Student: How can a nanobody grip a site that mixes greasy helical side chains with serines, aspartates and an exposed strand? The target is a PqqD family protein from Bacillota: MQLKLKSDLILREVADQHVIVPVGKRVQEVTSIVYISSSAAYLWEYMKNNEFEIDDLVKMIVEHYDGVSEETARKDVEGYIKLLTDNYIIDDGRVRGSVYVRVPKK

The starting nanobody is: QVQLQESGGGLVQAGGSLRLSCAASGSTSSIYDMGWYRQAPGKEREQVAGIEFNGDTYYADSVKGRFTISRDNDTVYLQMNSLKPEDTAVYYCAASTSFLTRGEDAMDYWGQGTQVTVSS

Here is the predicted structure of the unmutated complex.
Amino acid sequence: MQLKLKSDLILREVADQHVIVPVGKRVQEVTSIVYISSSAAYLWEYMKNNEFEIDDLVKMIVEHYDGVSEETARKDVEGYIKLLTDNYIIDDGRVRGSVYVRVPKK
Amino acid sequence: QVQLQESGGGLVQAGGSLRLSCAASGSTSSIYDMGWYRQAPGKEREQVAGIEFNGDTYYADSVKGRFTISRDNDTVYLQMNSLKPEDTAVYYCAASTSFLTRGEDAMDYWGQGTQVTVSS
């Protein structure tokens, strides 16, 4: 249940856009730039400093934004985590450097 | 279900302005992100501008400074100034029930499009 971001990833803000940028050794593993919303950037600041669970992030969303239901927050948090996982951003024990995966453009 | 209806397209001379509108109807309480995409003949559809439910806006580099997105409840607007022939395209309104992920794949609902033609 506990999740954690991989090291060597930074969040940059360029012209109102938030982008996750690999640095150092991570550059070989994360081959596409991942753009996220400002709400996702808010979660990132917590996630970069903590181990976390999906429920922690859901609680953060529901407490921070009026009018967001737990059901909506959970669906979105799960989608966000899946996006990060598919882009090798979550520290889930998968071996980096042996798989060259491109993020689908969109 | 949500329905999106664009309006405001048309023919305009280069340097001119147009204002697009997109009205959402139906189960609109679930909409968090709204935006505009465009597709020119023979090209892939591309993002133009978007507005998150918290008011934050984002723009494609090619339109930044010329286009302004705004939102009033369930209606989103695109003010297009200093129009260029390369802005000629069908403009689509899109809406998402998701607010953490971005991109065309995150958009759940689409309008049928409105033509914008910019003559030289």
């Amino acid at each position: 249940m506990q999740l954690k971001l991989k090291s060597d990833l930074i969040l940059r803000e360029v012209a109102d856009q938030h982008v996750i940028v690999p640095v150092g050794k991570r550059v070989q593993e994360v081959t596409s730039i991942v753009y996220i919303s400002s709400s996702a950037a808010y979660l990132w600041e917590y996630m970069k400093n903590n181990e976390f669970e999906i429920d922690d992030l859901v609680k953060m969303i529901v407490e921070h934004y009026d009018g967001v239901s737990e059901e909506t927050a959970r669906k979105d948090v799960e989608g966000y985590i899946k996006l990060l996982t598919d882009n090798y951003i979550i520290d889930d024990g998968r071996v980096r450097g042996s798989v060259y995966v491109r993020v689908p453009k969109k | 279900q949500v329905q999106l209806q664009e309006s405001g397209g048309g023919l305009v001379q280069a340097g001119g302005s147009l204002r697009l509108s997109c009205a959402a109807s139906g189960s609109t309480s679930s909409i968090y992100d709204m935006g505009w995409y465009r597709q020119a003949p023979g090209k892939e559809r591309e993002q133009v501008a978007g507005i998150e439910f918290n008011g934050d806006t984002y723009y494609a580099d090619s339109v930044k400074g010329r286009f302004t997105i705004s939102r009033d409840n369930d209606t989103v607007y695109l003010q297009m100034n200093s129009l260029k022939p390369e802005d000629t395209a069908v403009y689509y309104c899109a809406a998402s029930t998701s607010f953490l992920t971005r991109g065309e794949d995150a958009m759940d609902y689409w309008g049928q499009g409105t033509q914008v033609t910019v003559s030289s």

Tutor: It must cover the greasy parts without stranding polar groups. All structures and outcomes here are computed, with each effect inferred by comparing predicted interfaces. Mutations are always in the nanobody, and numbering runs sequentially along each chain.

Student: Y32 in CDR1 rests on target T72, E52 in CDR2 lies against target S37 and hydrogen-bonds to S38, and E104 in CDR3 has no steady partner. Is binding diminished by Y32V, E52G and E104Q?

Tutor: Yes, in the prediction, and no reliable pose emerges. Glycine cannot supply glutamate's side-chain hydrogen bonds, though any of these mutations could be responsible.

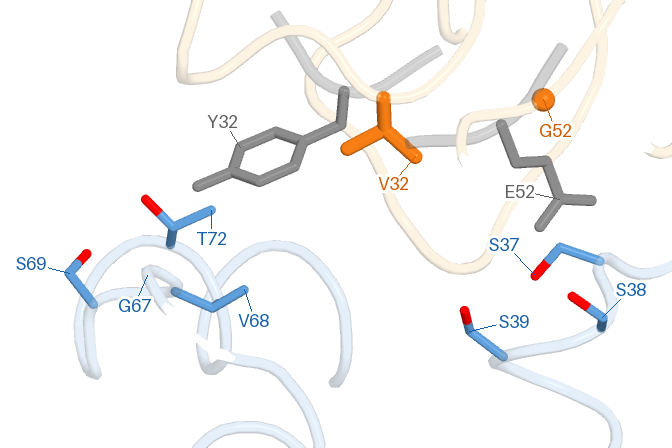
E52G and Y32V near target S37, S38 and T72, with old side chains gray, new ones orange and target residues blue. Each close-up shows one of several predicted models, with close polar atoms joined by dashes; only those that persist from model to model count as bonds in the text.

Student: T57 in CDR2 grazes target D16, while T97 and S98 in CDR3 hydrogen-bond to target K75 and D76, respectively. What do T57K, T97I and S98D do?

Tutor: They loosen the predicted interaction, leaving the pose uncertain. Isoleucine lacks threonine's hydroxyl, and aspartate may repel target D76.

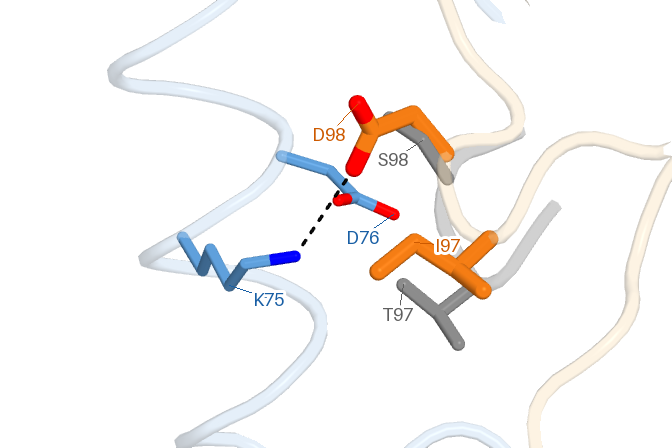
T97I and S98D beside target K75 and D76.

Student: N54 and D56 in CDR2 hydrogen-bond to target S38. L100 in CDR3 nestles among target A40, L43, V77 and Y80. Would N54S, D56F and L100W make a stronger or weaker candidate?

Tutor: Weaker, the prediction suggests, with no convincing placement. Tryptophan may overfill the pocket, and phenylalanine cannot replace aspartate's hydrogen bond.

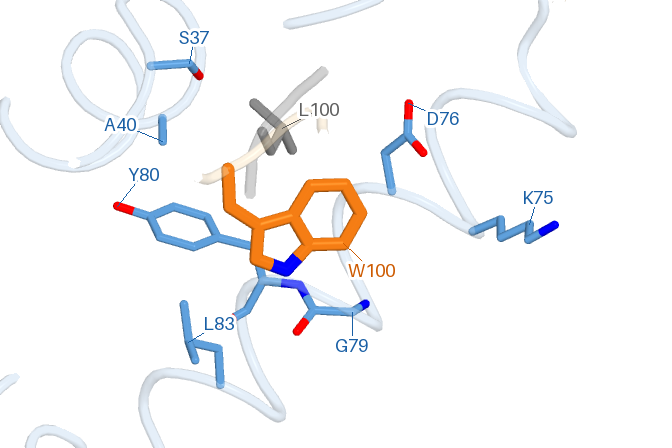
L100W among target A40, D76 and Y80.

Student: Back at the start, Y32 meets target T72 and N54 bonds to target S38. Do Y32K and N54F diminish binding?

Tutor: No, predicted binding is enhanced, making this the current lead. F54 lies against target S39, Y65 and V68, while the nanobody's F53 leaves Y65. K32 only brushes target T72 and D76. Covering that largely hydrophobic patch plausibly helps, although neither mutation is isolated.

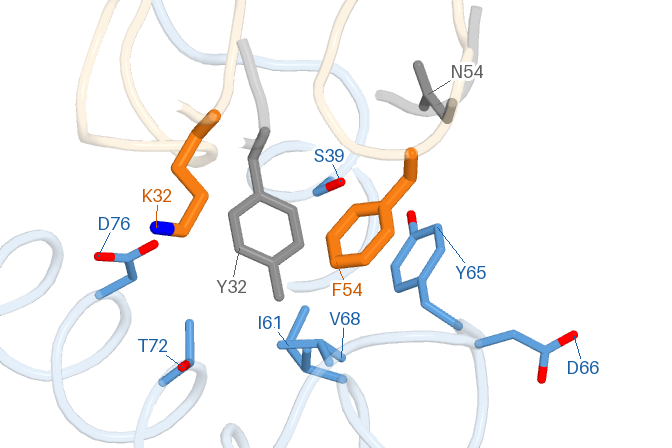
N54F and Y32K near target Y65, V68, T72 and D76.

Student: In this lead, T101 of CDR3 touches target L83. Say what T101I does.

Tutor: It tightens the modelled interaction and is carried forward. I101 reaches both Y80 and L83 on the target. This lone mutation suggests that the surface prefers hydrocarbon to a hydroxyl.

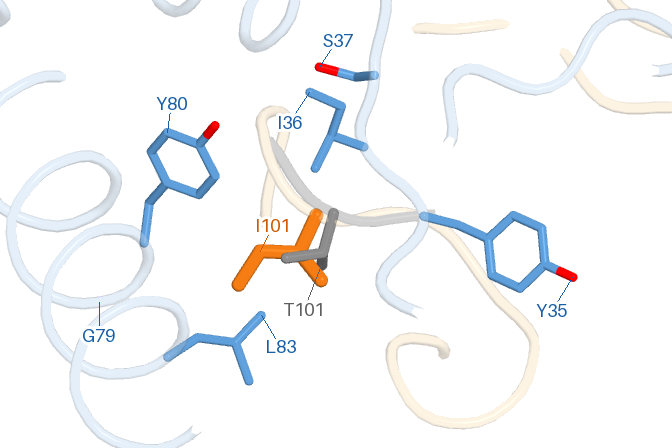
T101I beside target Y80 and L83.

Student: K32 skims target T72, and D105 in CDR3 has no lasting contact. Stronger or weaker with K32Y and D105S?

Tutor: Much weaker, by prediction. Y32 settles on target T72, S105 remains unengaged, and the nanobody's D56 loses its packing against target S38. Removing a positive charge near target D76 might matter, but the contacts hardly explain so large a drop.

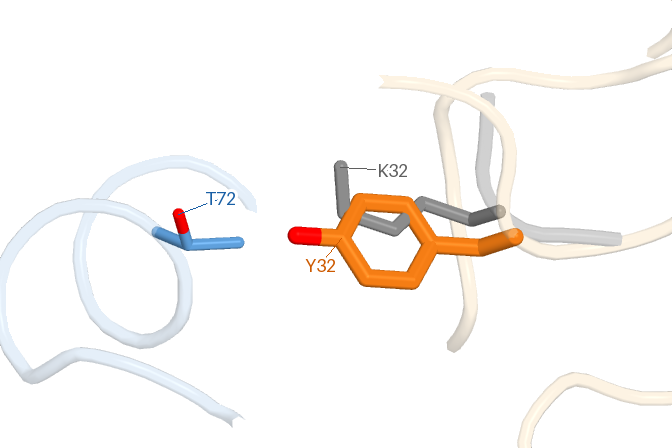
K32Y beside target T72.

Student: Y58 in CDR2 leans on target D16, T97 now just brushes target D76, and D105 remains free. Do Y58N, T97N and D105A diminish binding?

Tutor: No, they enhance predicted binding, and all enter the current lead. N58 contacts target D16 and Q17, though framework Q47 loses its hydrogen bond to Q17. N97 and A105 add no contacts. A small amide may suit this polar edge, but the credit cannot be divided.

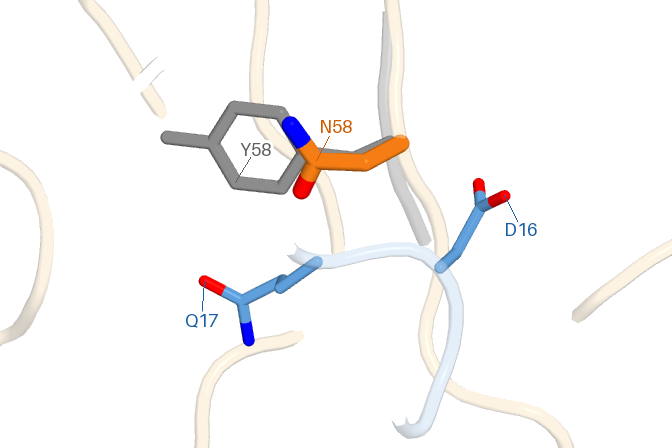
Y58N beside target D16 and Q17.

Student: S98 grazes target D76. R102 in CDR3 runs along target Y35, I36 and S37, pairing its backbone with Y35. What do S98A and R102V do?

Tutor: They loosen the computed interaction. A98 still grazes target D76, and V102 keeps the same neighbours but loses the backbone hydrogen bond. That pairing with the strand may matter, since a new bond from L100 to target D76 does not rescue the mutant.

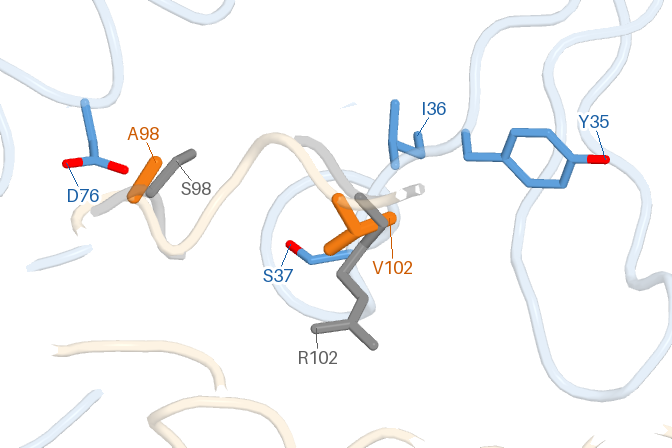
R102V and S98A near target Y35, I36, S37 and D76.

Student: D33 in CDR1 lightly meets target S37, E52 bonds to target S38, and R102 follows the strand. Stronger or weaker with D33L, E52Y and R102Y?

Tutor: Far weaker in the model, without a trustworthy pose. Bulkier or greasier groups may crowd the target's serines and displace their hydrogen bonds.

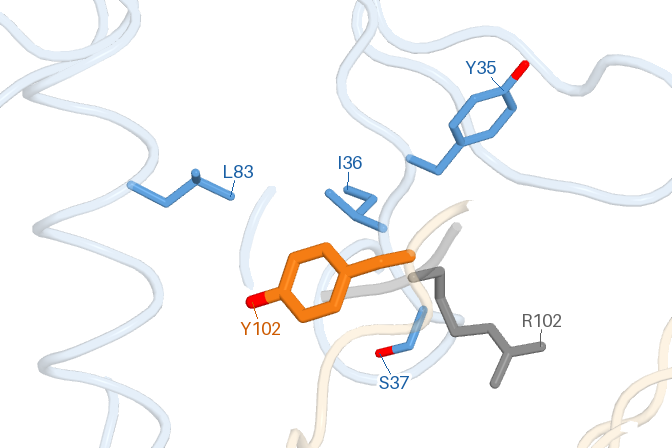
R102Y, laid onto the earlier design's pose, near target Y35, I36 and S37.

Student: F53 grazes target G67, F99 in CDR3 sits against target I61, V68, A73 and D76, and L100 occupies its pocket. Do F53Y, F99L and L100Q diminish binding?

Tutor: Yes, predicted binding falls sharply and the pose becomes doubtful. Leucine may underfill the ring's space, while glutamine would bury a polar amide among greasy residues.

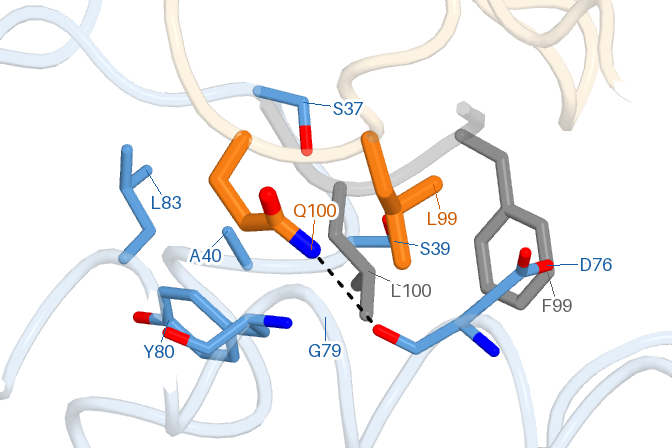
L100Q and F99L near target A40, D76 and Y80.

Student: F54 covers target S39, Y65 and V68, and N97 brushes target D76. Say what F54W and N97Q do.

Tutor: They greatly loosen the predicted interaction. W54 keeps those neighbours and adds a hydrogen bond to the backbone of target D66. Q97 loses contact, and the nanobody's Y59 loses its backbone bond to target D16, though S98 and L100 gain bonds to target D76. These contacts do not readily explain the loss.

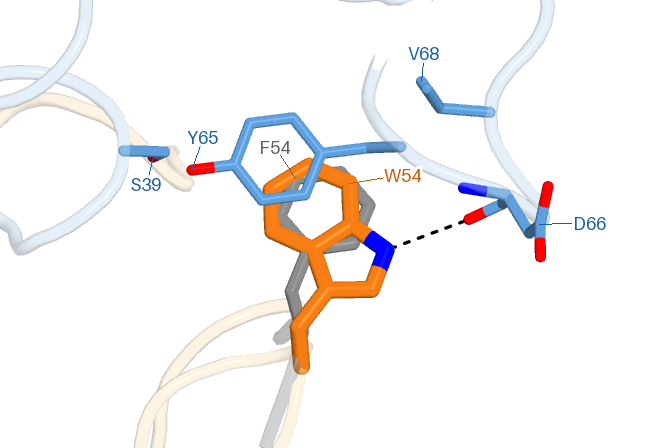
F54W beside target S39, Y65, D66 and V68.

Student: In the lead, F54 still covers that patch, and the backbone of Y59 in CDR2 bonds to target D16. Stronger or weaker with F54Y and Y59H?

Tutor: Far weaker, the model suggests, with no dependable pose. Tyrosine's hydroxyl may be awkward to bury there, or histidine may unsettle CDR2.

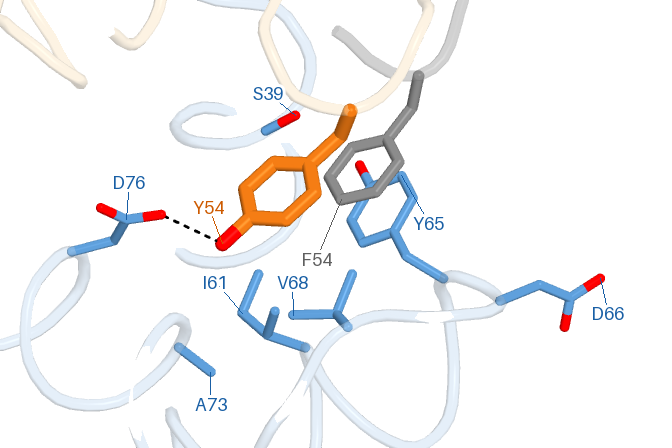
F54Y near target S39, Y65 and V68.

Student: S98 grazes target D76, and I101 rests on target Y80 and L83. Do S98N and I101M diminish binding?

Tutor: No, predicted binding is enhanced, and this becomes the current lead. N98 packs against target D76 and hydrogen-bonds to its backbone, while M101 keeps isoleucine's partners. The nanobody's K32 now forms a salt bridge with D76, and L100 stops packing there. Better polar pairing around that aspartate is a plausible reason, though methionine may contribute.

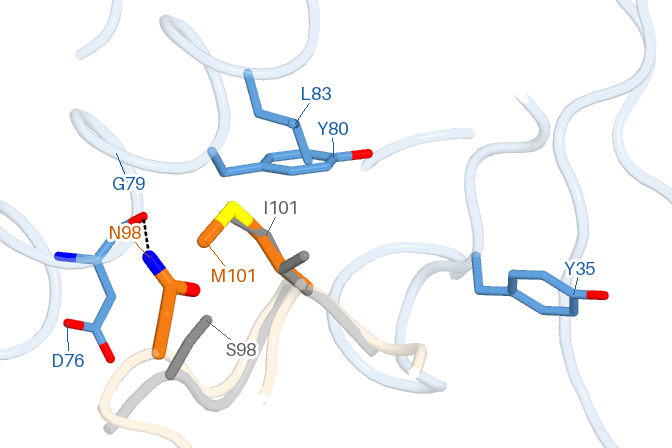
I101M and S98N near target D76, Y80 and L83.

Student: K32 and N98 now hold target D76, and N58 meets target D16 and Q17. What do K32N, N58Y and N98S do?

Tutor: They loosen the modelled interaction greatly. N32 has no steady partner, Y58 only skims target D16, and S98 hydrogen-bonds to target D76. Q47 and L100 regain contacts, yet apparently cannot compensate. Losing the salt bridge is one likely cost.

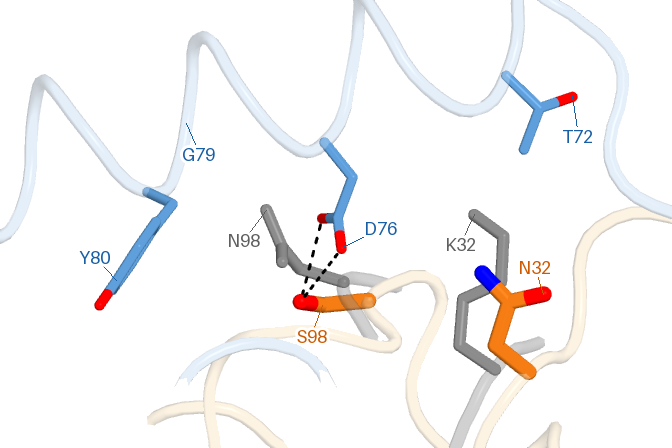
N98S and K32N near target T72 and D76.

Student: F54 lies on target Y65 and V68, F99 on target I61, V68 and A73, and G103 in CDR3 grazes target Y35. Stronger or weaker with F54M, F99W and G103V?

Tutor: Much weaker, as predicted, and the placement is unreliable. Tryptophan may be too big, methionine lacks the flat ring, and valine may restrict a bend that glycine allows.

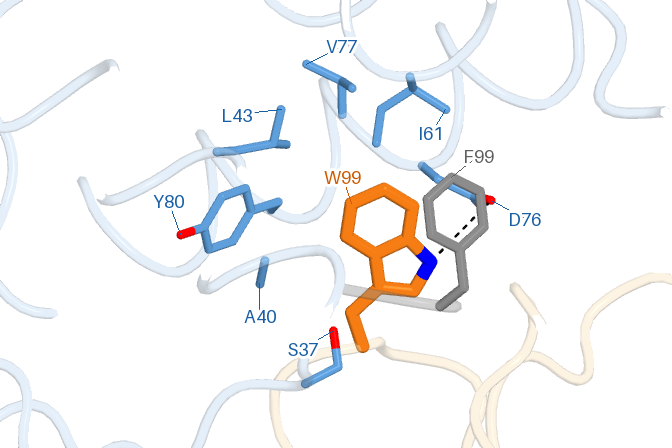
F99W among target L43, I61, D76 and V77.

Student: L100 bonds through its backbone to target S37 and packs among target S39, A40, L43, V77 and Y80. Does L100I alone diminish binding?

Tutor: Yes, severely in the prediction, and no credible pose remains. Isoleucine has the same size and similar greasiness but branches closer to the backbone. The pocket therefore seems to select for shape.

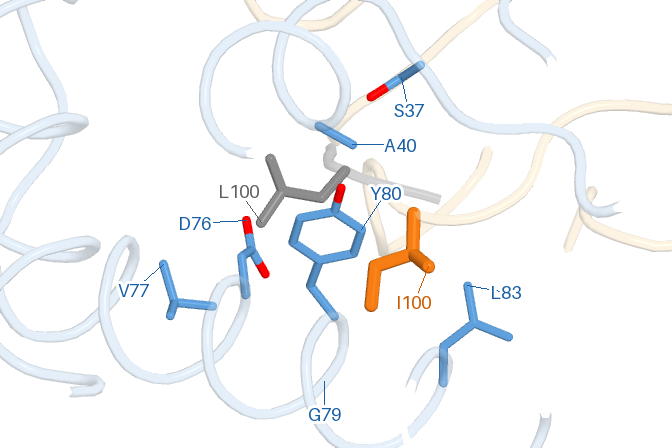
L100I among target S37, A40, V77 and Y80.

Student: E52 bonds to target S38, N98 to target D76, and M101 covers target Y80 and L83. Say what E52D, N98S and M101G do.

Tutor: They greatly loosen the predicted interaction, leaving the pose unresolved. Aspartate keeps the charge but may fall short of target S38, and glycine leaves the hydrophobic surface uncovered.

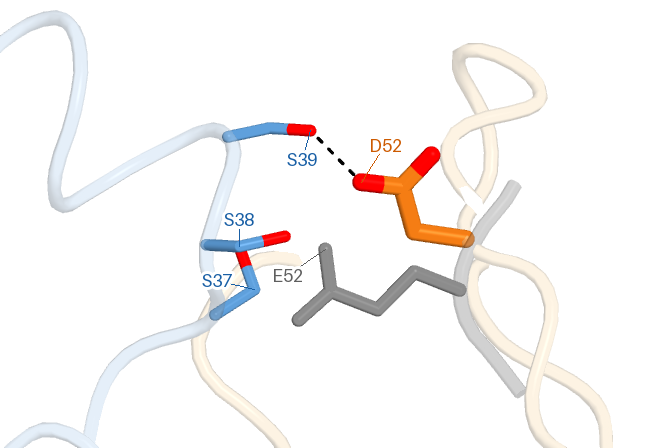
E52D beside target S37, S38 and S39.

Student: With E52 on target S38, N97 brushing target K75 and D76, and L100 in its pocket, would E52Q, N97R and L100I be stronger or weaker?

Tutor: Far weaker in the model, again without a reliable pose. L100I does that by itself, so this mutant says little about the other mutations.

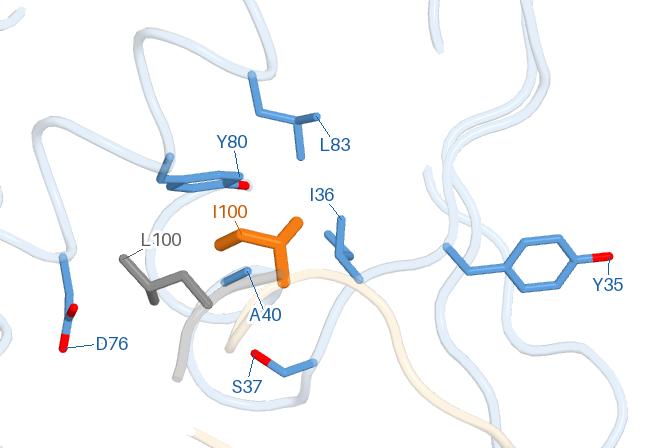
L100I near target S37, A40, Y80 and L83.

Student: Which design comes out best overall?

Tutor: The one carrying Y32K, N54F, Y58N, T97N, S98N, T101M and D105A. Its predicted binding is far better than the start's, and its modelled interface is confident: QVQLQESGGGLVQAGGSLRLSCAASGSTSSIKDMGWYRQAPGKEREQVAGIEFFGDTNYADSVKGRFTISRDNDTVYLQMNSLKPEDTAVYYCAASNNFLMRGEAAMDYWGQGTQVTVSS

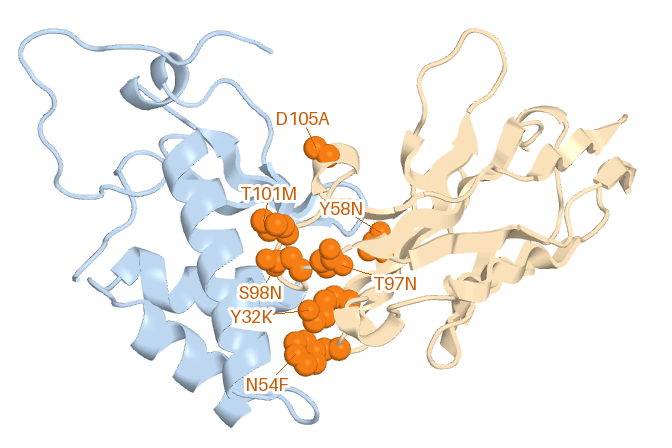
The final complex, with the target pale blue, the nanobody pale orange and side chains that differ from the start as orange spheres.

Student: So what does this target want from a binder?

Tutor: The predictions favor a closely fitted hydrophobic core from CDR3: F99 against target I61, V68 and A73, L100 in the pocket by target L43 and V77, and methionine or isoleucine at 101 over target Y80 and L83. F54 extends that cover to target Y65.

Around the core, they favor polar partners: E52 and D56 for target S38, K32 and N98 for target D76, and N58 and framework K64 near target D16. The backbones of L100 and R102 pair with target S37 and Y35.

They disfavor isoleucine at 100 most clearly. Mutants that replace E52, F54, F99 or R102, or remove K32, also fare worse, even with similar side chains, but those mutations always come with others, so their individual costs remain uncertain.